Mutating a nanobody against cytochrome c oxidase assembly factor 6 homolog

The starting design was a 118-residue nanobody (VHH) that had no reliably modelled position on its target, the cytochrome c oxidase assembly factor 6 homolog from hagfish (Myxinidae). All structures and binding outcomes here were predictions from modelled interfaces, not measurements.

Target sequence: MSAPSAADRRRCWDARDSLWVCMDENPGSLSVCAQQRSRYEEICPNTWVRYFDRRREYLKYKAKLETEGFLPGTTFQVS

Starting design: QVQLVESGGGLVQAGGSLRLSCVVSGSISSNNALGWYRQAPGKQRELVAAIIGGIFTEYVDSVKGRFTISKDNAKKTVYLQMNSLKPEDTADYFCNLLDLDDVDSDVWGQGTQVTVSS

Co-folded model of the target and the binder:
Amino acid sequence: MSAPSAADRRRCWDARDSLWVCMDENPGSLSVCAQQRSRYEEICPNTWVRYFDRRREYLKYKAKLETEGFLPGTTFQVS
Amino acid sequence: QVQLVESGGGLVQAGGSLRLSCVVSGSISSNNALGWYRQAPGKQRELVAAIIGGIFTEYVDSVKGRFTISKDNAKKTVYLQMNSLKPEDTADYFCNLLDLDDVDSDVWGQGTQVTVSS
Repeated sequence: MSAPSAADRRRCWDARDSLWVCMDENPGSLSVCAQQRSRYEEICPNTWVRYFDRRREYLKYKAKLETEGFLPGTTFQVS
Repeated sequence: QVQLVESGGGLVQAGGSLRLSCVVSGSISSNNALGWYRQAPGKQRELVAAIIGGIFTEYVDSVKGRFTISKDNAKKTVYLQMNSLKPEDTADYFCNLLDLDDVDSDVWGQGTQVTVSS
């Protein structure tokens, strides 16, 4: 019971992907993806949720830099 | 090819300590999880401790306060410090590496035996 199986890991990562797809399709609409968010938090251990949330923000920041030519560490405080 | 080599197991009396090492050879993604699992005879392999994304740690409840996972990036080594050992900690201990971008990327070491006598 204390060790996650590969199947449990796949369930968690699938829930993450479902949430991320929803958020990509509905930018700025937090409530639209609430069901996906709730399922993700239920299925994934809290440590993985914190890691993946941070990872998503990093990937979006990285994609913005590659599209707009900003360097890491430059200011982007005005969105 | 990524390979994991565990060391530091052995026989120890209850209440004693051991430090396990897992050396990672080969090229690894910085987006990984490194962890220790254990398997006692006739039981399923279970998580002991993991470092996720190099930042977040997770422990099974039965080892909290007694075991500490850590890593040395320069030596490409992950450690498990095991204190206040109990006979129920007797098991084969395995190091695991997972690429966090590939759910099927598990790499396992061959294991190191820990035996805790009463």

Residues were numbered sequentially along each chain, not by an antibody scheme. Each step mutated the running best, initially the starting design, in its binding loops (CDR1, CDR2 or CDR3).

Step 1 computed F56L against the running best, and the outcome was flat for predicted binding. This CDR2 mutation exchanged an aromatic ring for a smaller, branched hydrophobic side chain. Neither version could be placed on the target with confidence, so there were no contacts to compare. Phe56 stayed.

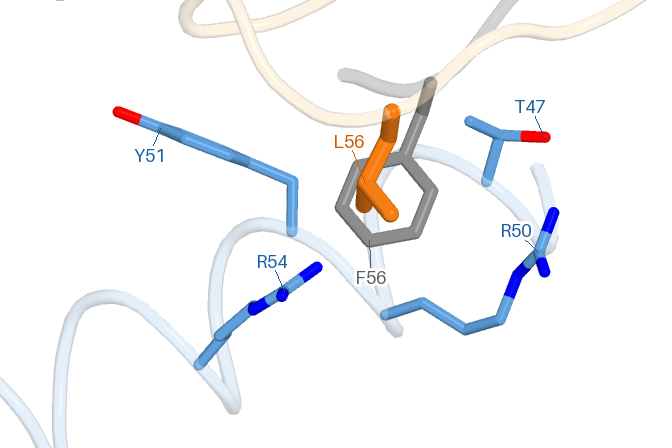
F56L with target Thr47, Arg50, Tyr51 and Arg54, showing the old side chain in gray, the new one in orange and target residues in blue. The close-ups each come from a single predicted structure, whose polar contacts are dashed; the description keeps to bonds found in a majority of the models.

Step 2 assessed I55V, and the binder was predicted to perform much like the running best. Trimming one carbon from this CDR2 side chain left the placement as uncertain as before. Ile55 was retained.

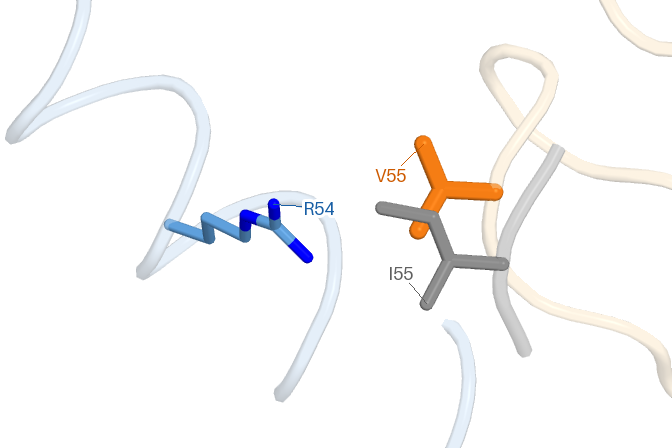
I55V in the binder, shown with target Arg54.

In the N31K variant of step 3, the computed interaction with the target was about unchanged. A long, positively charged side chain replaced a neutral amide in CDR1, but no definite binding arrangement emerged, and the mutation was dropped.

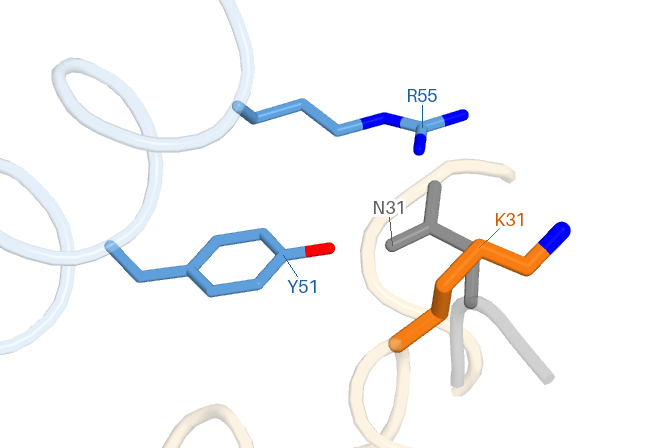
N31K with target Tyr51 and Arg55.

Step 4 considered N31S with I52A, which greatly improved predicted binding. The nanobody now took up a defined position, with Ser31 of CDR1 against target Tyr51 and Ala52 of CDR2 against target Thr47. Both side chains had become smaller, which may have let the loops approach the helix bearing those target residues. Neither mutation was tried alone, so the credit belonged to the pair. Both were carried forward in the new running best.

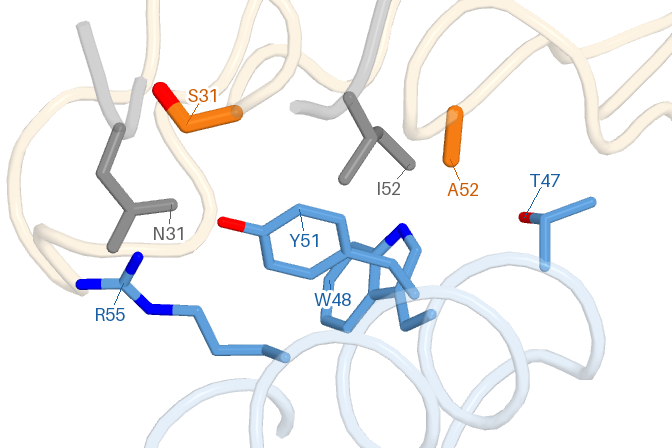
I52A and N31S with target Thr47, Trp48, Tyr51 and Arg55.

Following L98Y in step 5, the target was predicted to be bound far worse than by the running best. Leu98 in CDR3 had rested against target Arg9, Trp13 and Trp48, where two indole rings and an arginine's carbon chain offered nonpolar surface. With tyrosine, the placement became uncertain. The larger, stiffer side chain may not have fitted the loop as it stood. Leu98 stayed.

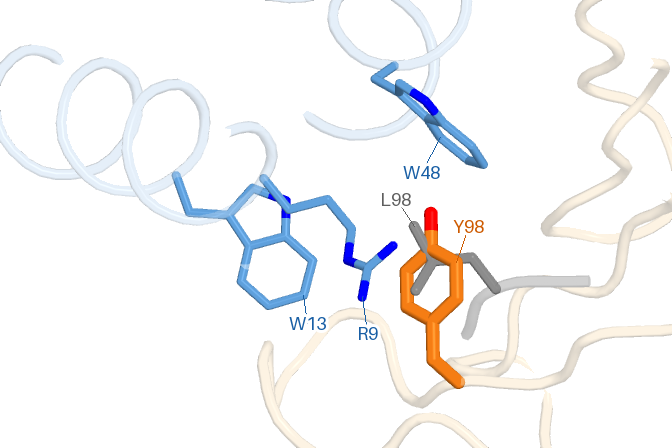
L98Y with target Arg9, Trp13 and Trp48.

Carrying T57Q and D104Y in step 6, the binder was expected to attach much less firmly. Thr57 in CDR2 had only grazed target Thr47, whereas Asp104 in CDR3 had formed a salt bridge, a pairing of opposite charges, with target Arg10. The variant had no dependable orientation. Losing the charge was a plausible cause, though the longer glutamine could also have interfered. Neither mutation was kept.

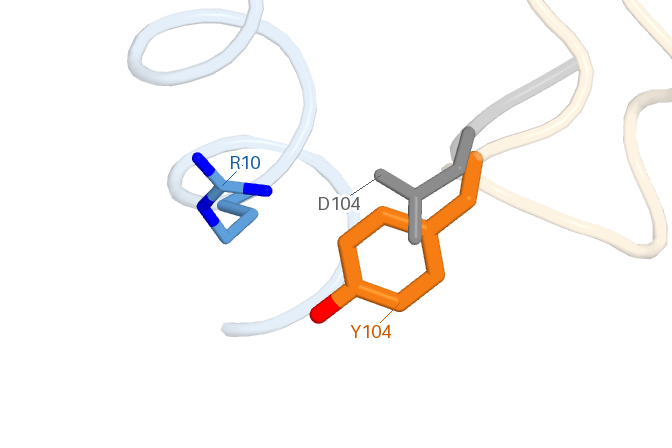
D104Y with target Arg10.

Step 7 computed F56Y and D104Q against the running best, with a strongly negative outcome for predicted binding. Binder Phe56 had lain across target Thr47, Arg50, Tyr51 and Arg54, and tyrosine kept all but Arg54. Neutral Gln104 gave up the salt bridge to target Arg10 and found no lasting partner.

Elsewhere, binder Asp101 gained packing against target Tyr51, but binder Val103 lost its packing against target Arg10, and framework Trp108 came away from target Ala3. That spread suggested a shift across the interface, which could not be assigned to either mutation. Both were discarded.

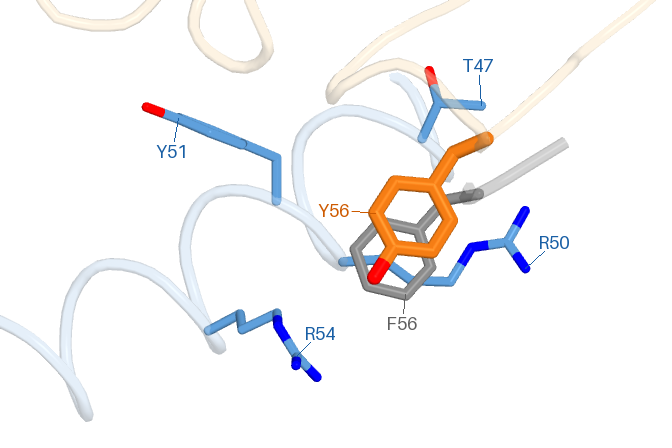
F56Y with target Thr47, Arg50, Tyr51 and Arg54.

Step 8 assessed A50L, and the binder was predicted to underperform the running best by a wide margin. Ala50 in CDR2 had made no persistent contact with the target, yet leucine left the complex poorly defined. Lost contacts at this position could not explain the result, though there may have been room only for a small side chain. Ala50 stayed.

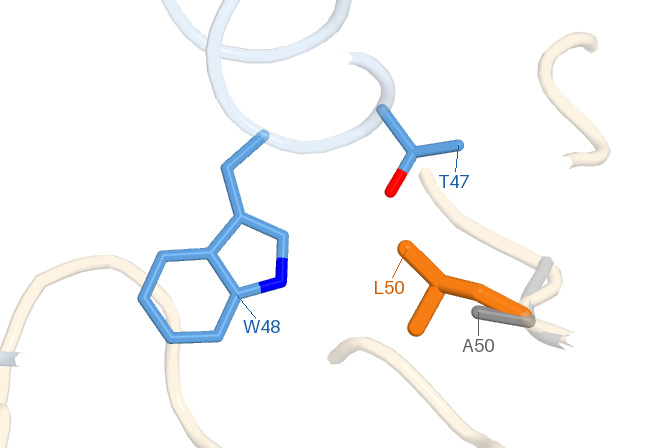
A50L overlaid on the earlier design's pose, with target Thr47 and Trp48.

In the D104I variant of step 9, the modelled interaction was weakened. The salt bridge to target Arg10 gave way to a glancing contact with target Arg9. Neighbouring binder Val103 lost its backbone hydrogen bond to Arg9 and its packing against Arg10, although binder Asp101 gained packing against target Tyr51. This single mutation suggested that Asp104 both paired with a target charge and held the adjacent loop in place. The aspartate was retained.

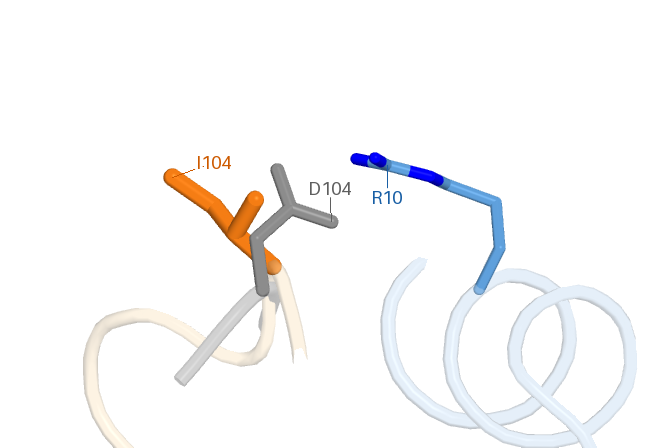
D104I with target Arg10.

Step 10 considered A50T with E58M, which sharply worsened predicted binding. In CDR2, Ala50 had lacked a steady partner, and Glu58 had lightly brushed target Met1, Asn46 and Thr47. Such sparse contacts did little to explain why the variant could no longer be placed reliably. Crowding at binder position 50 would have agreed with step 8, but removal of the glutamate might also have mattered. The pair was dropped.

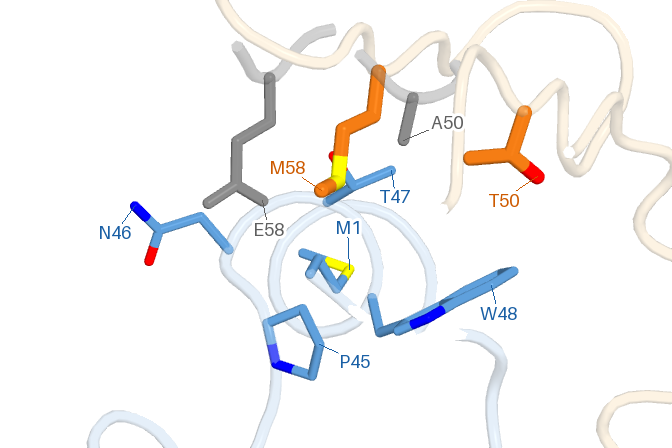
E58M and A50T with target Met1, Pro45, Asn46, Thr47 and Trp48.

Following D101E in step 11, the target was predicted to be bound better than by the running best. Both the old and new CDR3 residues made a hydrogen bond to target Tyr51 and a salt bridge to target Arg55, so the contacts alone did not explain the gain. Glutamate's extra methylene may have let the same charge reach those partners with less strain. The variant became the running best, adding Glu101 to Ser31 and Ala52.

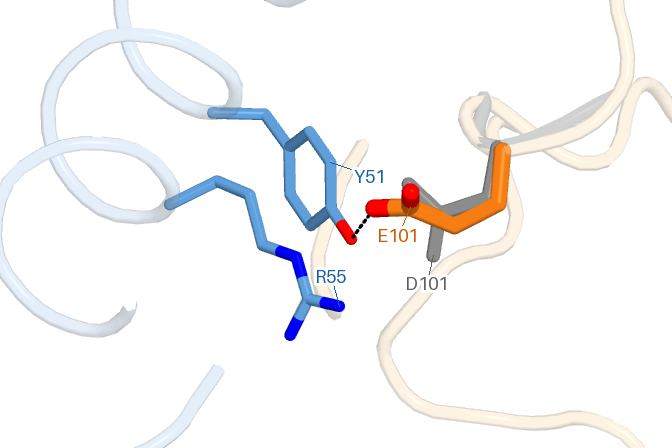
D101E with target Tyr51 and Arg55.

Carrying L98F and D104R in step 12, the binder was expected to attach far less firmly. Binder Leu98 had nestled against target Arg9, Trp13 and Trp48, and Asp104 had paired with target Arg10. No trustworthy arrangement remained afterwards. An arginine facing Arg10 probably turned attraction into repulsion, although any cost of the bulkier Phe98 could not be separated out. Neither was carried forward.

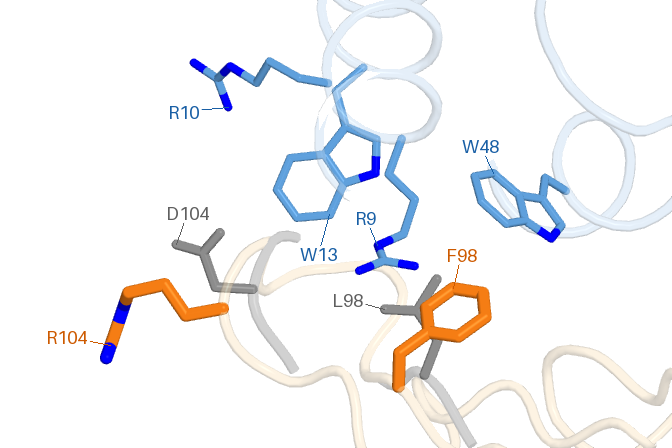
L98F and D104R with target Arg9, Arg10, Trp13 and Trp48.

Step 13 computed L100Y and D106Y against the running best, and the prediction was strongly negative for binding. In CDR3, Leu100 had sat against the aromatic cluster of target Trp48, Tyr51 and Phe52, while Asp106 had lain against target Arg9 and formed a salt bridge with it. The variant lacked a settled position. One tyrosine may have crowded the cluster, and the other removed a complementary charge, so either could have been responsible. Both were set aside.

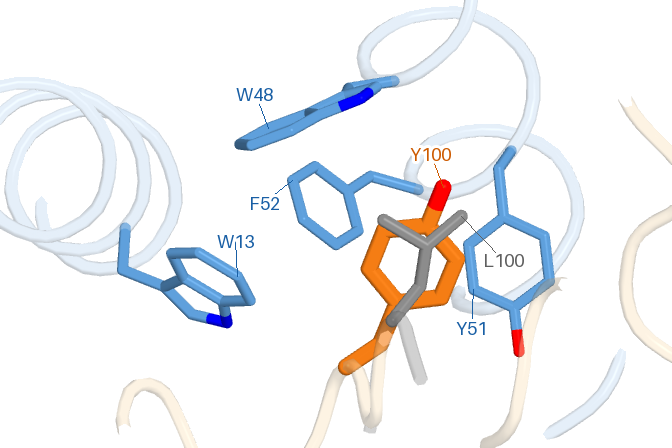
L100Y with target Trp13, Trp48, Tyr51 and Phe52.

Step 14 assessed L98Y again, now alongside Glu101, and the binder was predicted to fall far short of the running best. Leucine's packing against target Arg9, Trp13 and Trp48 once more gave way to an uncertain placement. Lengthening the acid at binder position 101 had evidently not been enough to accommodate the ring, and the running best was unchanged.

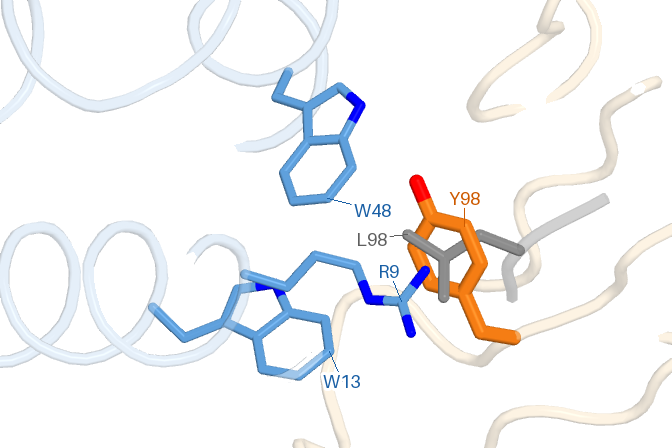
L98Y with target residues Arg9, Trp13 and Trp48.

In the S31I variant of step 15, the predicted interaction was greatly weakened. Ser31 had made only faint contact with target Tyr51 in the running best, and isoleucine left the binder without a clear position. A bulky, branched residue may have obstructed close approach or altered the shape of CDR1. Serine stayed.

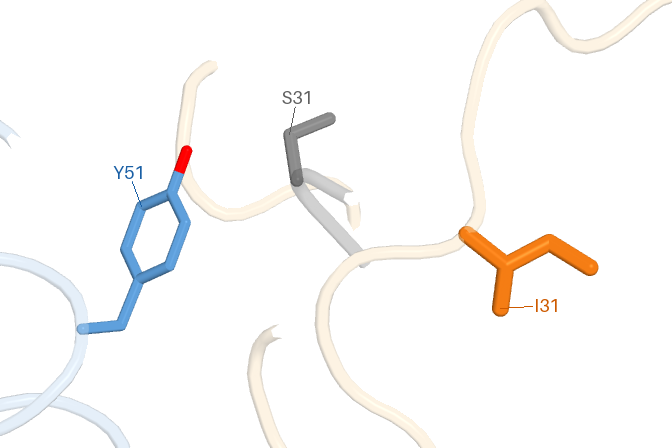
S31I overlaid on the earlier design's pose, with target Tyr51.

Step 16 considered L100E with E101W, which made computed binding much worse. Binder Leu100 had contacted target Trp48, Tyr51 and Phe52, and Glu101 had bonded to target Tyr51 and Arg55. The mutated complex could not be modelled with confidence. Reversing the order of hydrophobic and acidic residues probably mismatched both sites, offering a charge to the rings and a neutral ring to the arginine, though neither effect was isolated. The pair was discarded.

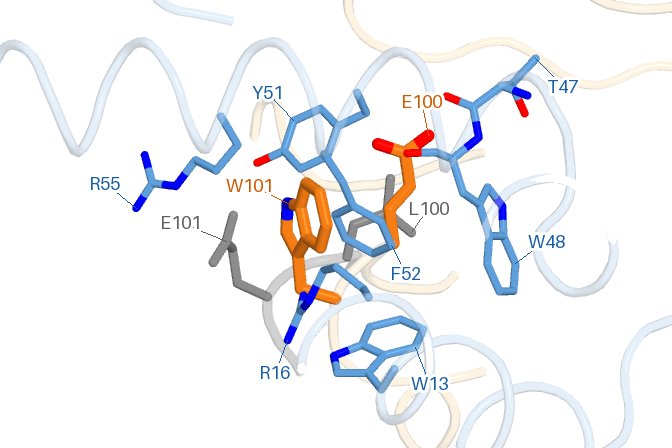
L100E and E101W overlaid on the earlier design's pose, with target Trp13, Arg16, Thr47, Trp48, Tyr51, Phe52 and Arg55.

Following I55M and L100D in step 17, the target was expected to be bound far worse than by the running best. Binder Ile55 had merely skimmed target Arg54, while Leu100 had occupied the aromatic cluster. The variant's orientation was unresolved. Stripping water from a carboxylate to bury it among rings is costly, which made Asp100 the likelier cause without clearing Met55. Neither was kept.

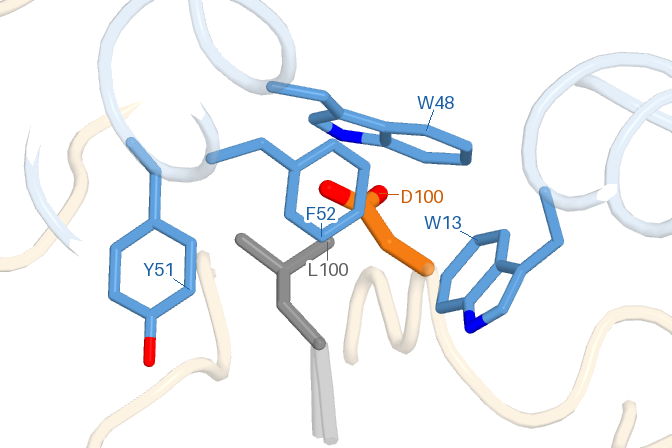
L100D overlaid on the earlier design's pose, with target Trp13, Trp48, Tyr51 and Phe52.

Carrying L98Y and D106E in step 18, the binder was predicted to attach more firmly. Tyr98 kept leucine's contacts with target Arg9 and Trp48 but exchanged Trp13 for Pro4. Glu106 preserved the salt bridge to target Arg9 without aspartate's packing against it. Binder Ala33 gained contact with target Trp48, while framework Tyr37 left target Pro4 and framework Arg45 lost a backbone hydrogen bond with target Ala3.

Only D106E distinguished this variant from that of step 14, so the longer acid changed how the tyrosine fared, perhaps by holding Arg9 while leaving room for the ring. Its effect without Tyr98 was not tested. Both mutations joined the running best.

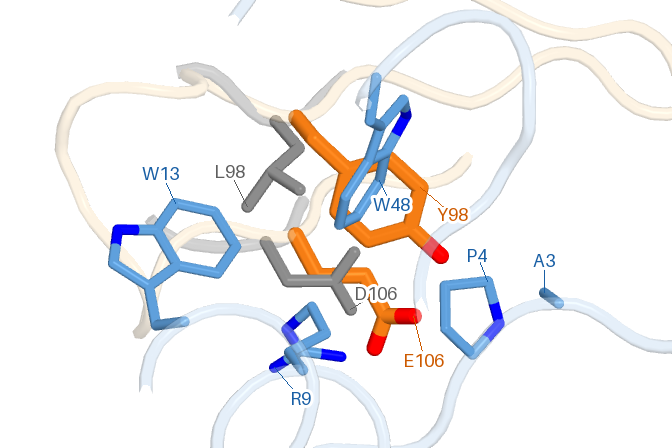
L98Y and D106E with target Ala3, Pro4, Arg9, Trp13 and Trp48.

The best design overall carried N31S, I52A, L98Y, D101E and D106E. It had a confidently modelled interface and was predicted to bind far better than the start.

Final design: QVQLVESGGGLVQAGGSLRLSCVVSGSISSSNALGWYRQAPGKQRELVAAIAGGIFTEYVDSVKGRFTISKDNAKKTVYLQMNSLKPEDTADYFCNLYDLEDVDSEVWGQGTQVTVSS

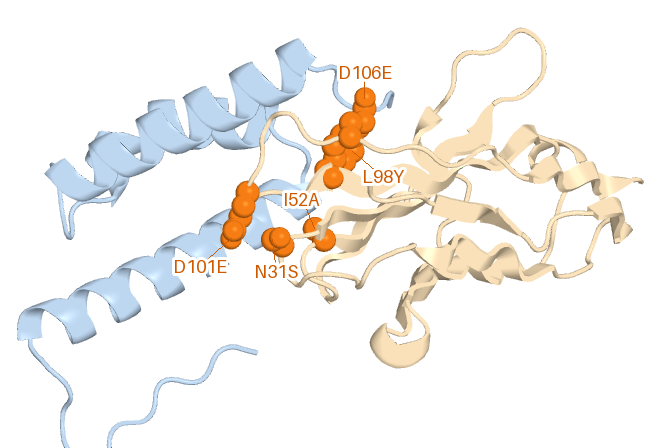
The whole final complex, with the target in pale blue, the binder in pale orange and side chains that differ from the start as orange spheres.

For this target, the predictions favored a CDR3 that set hydrophobic residues against aromatic ones and acids against the surrounding arginines. Binder Leu100 met target Trp48, Tyr51 and Phe52, and binder Val103 met target Arg9, Arg10 and Trp13. Binder Glu101, Asp104 and Glu106 paired with target Arg55, Arg10 and Arg9, respectively. Length mattered as well as charge: glutamate was preferred to aspartate at 101, and Tyr98 was favored only together with Glu106.

Outside CDR3, the favored arrangement combined small residues at binder positions 31, 50 and 52 with the Phe56 ring along the target helix from Thr47 to Arg54. Framework Tyr37, Leu47 and Trp108 held the target's N-terminal segment. The predictions argued against added bulk at binder positions 31 and 50, loss of the acid at 104, and a ring at 98 while 106 remained aspartate. On the weaker evidence of paired mutations, they also favored keeping the acids at 101 and 106 and avoiding an acid or a tyrosine in place of Leu100.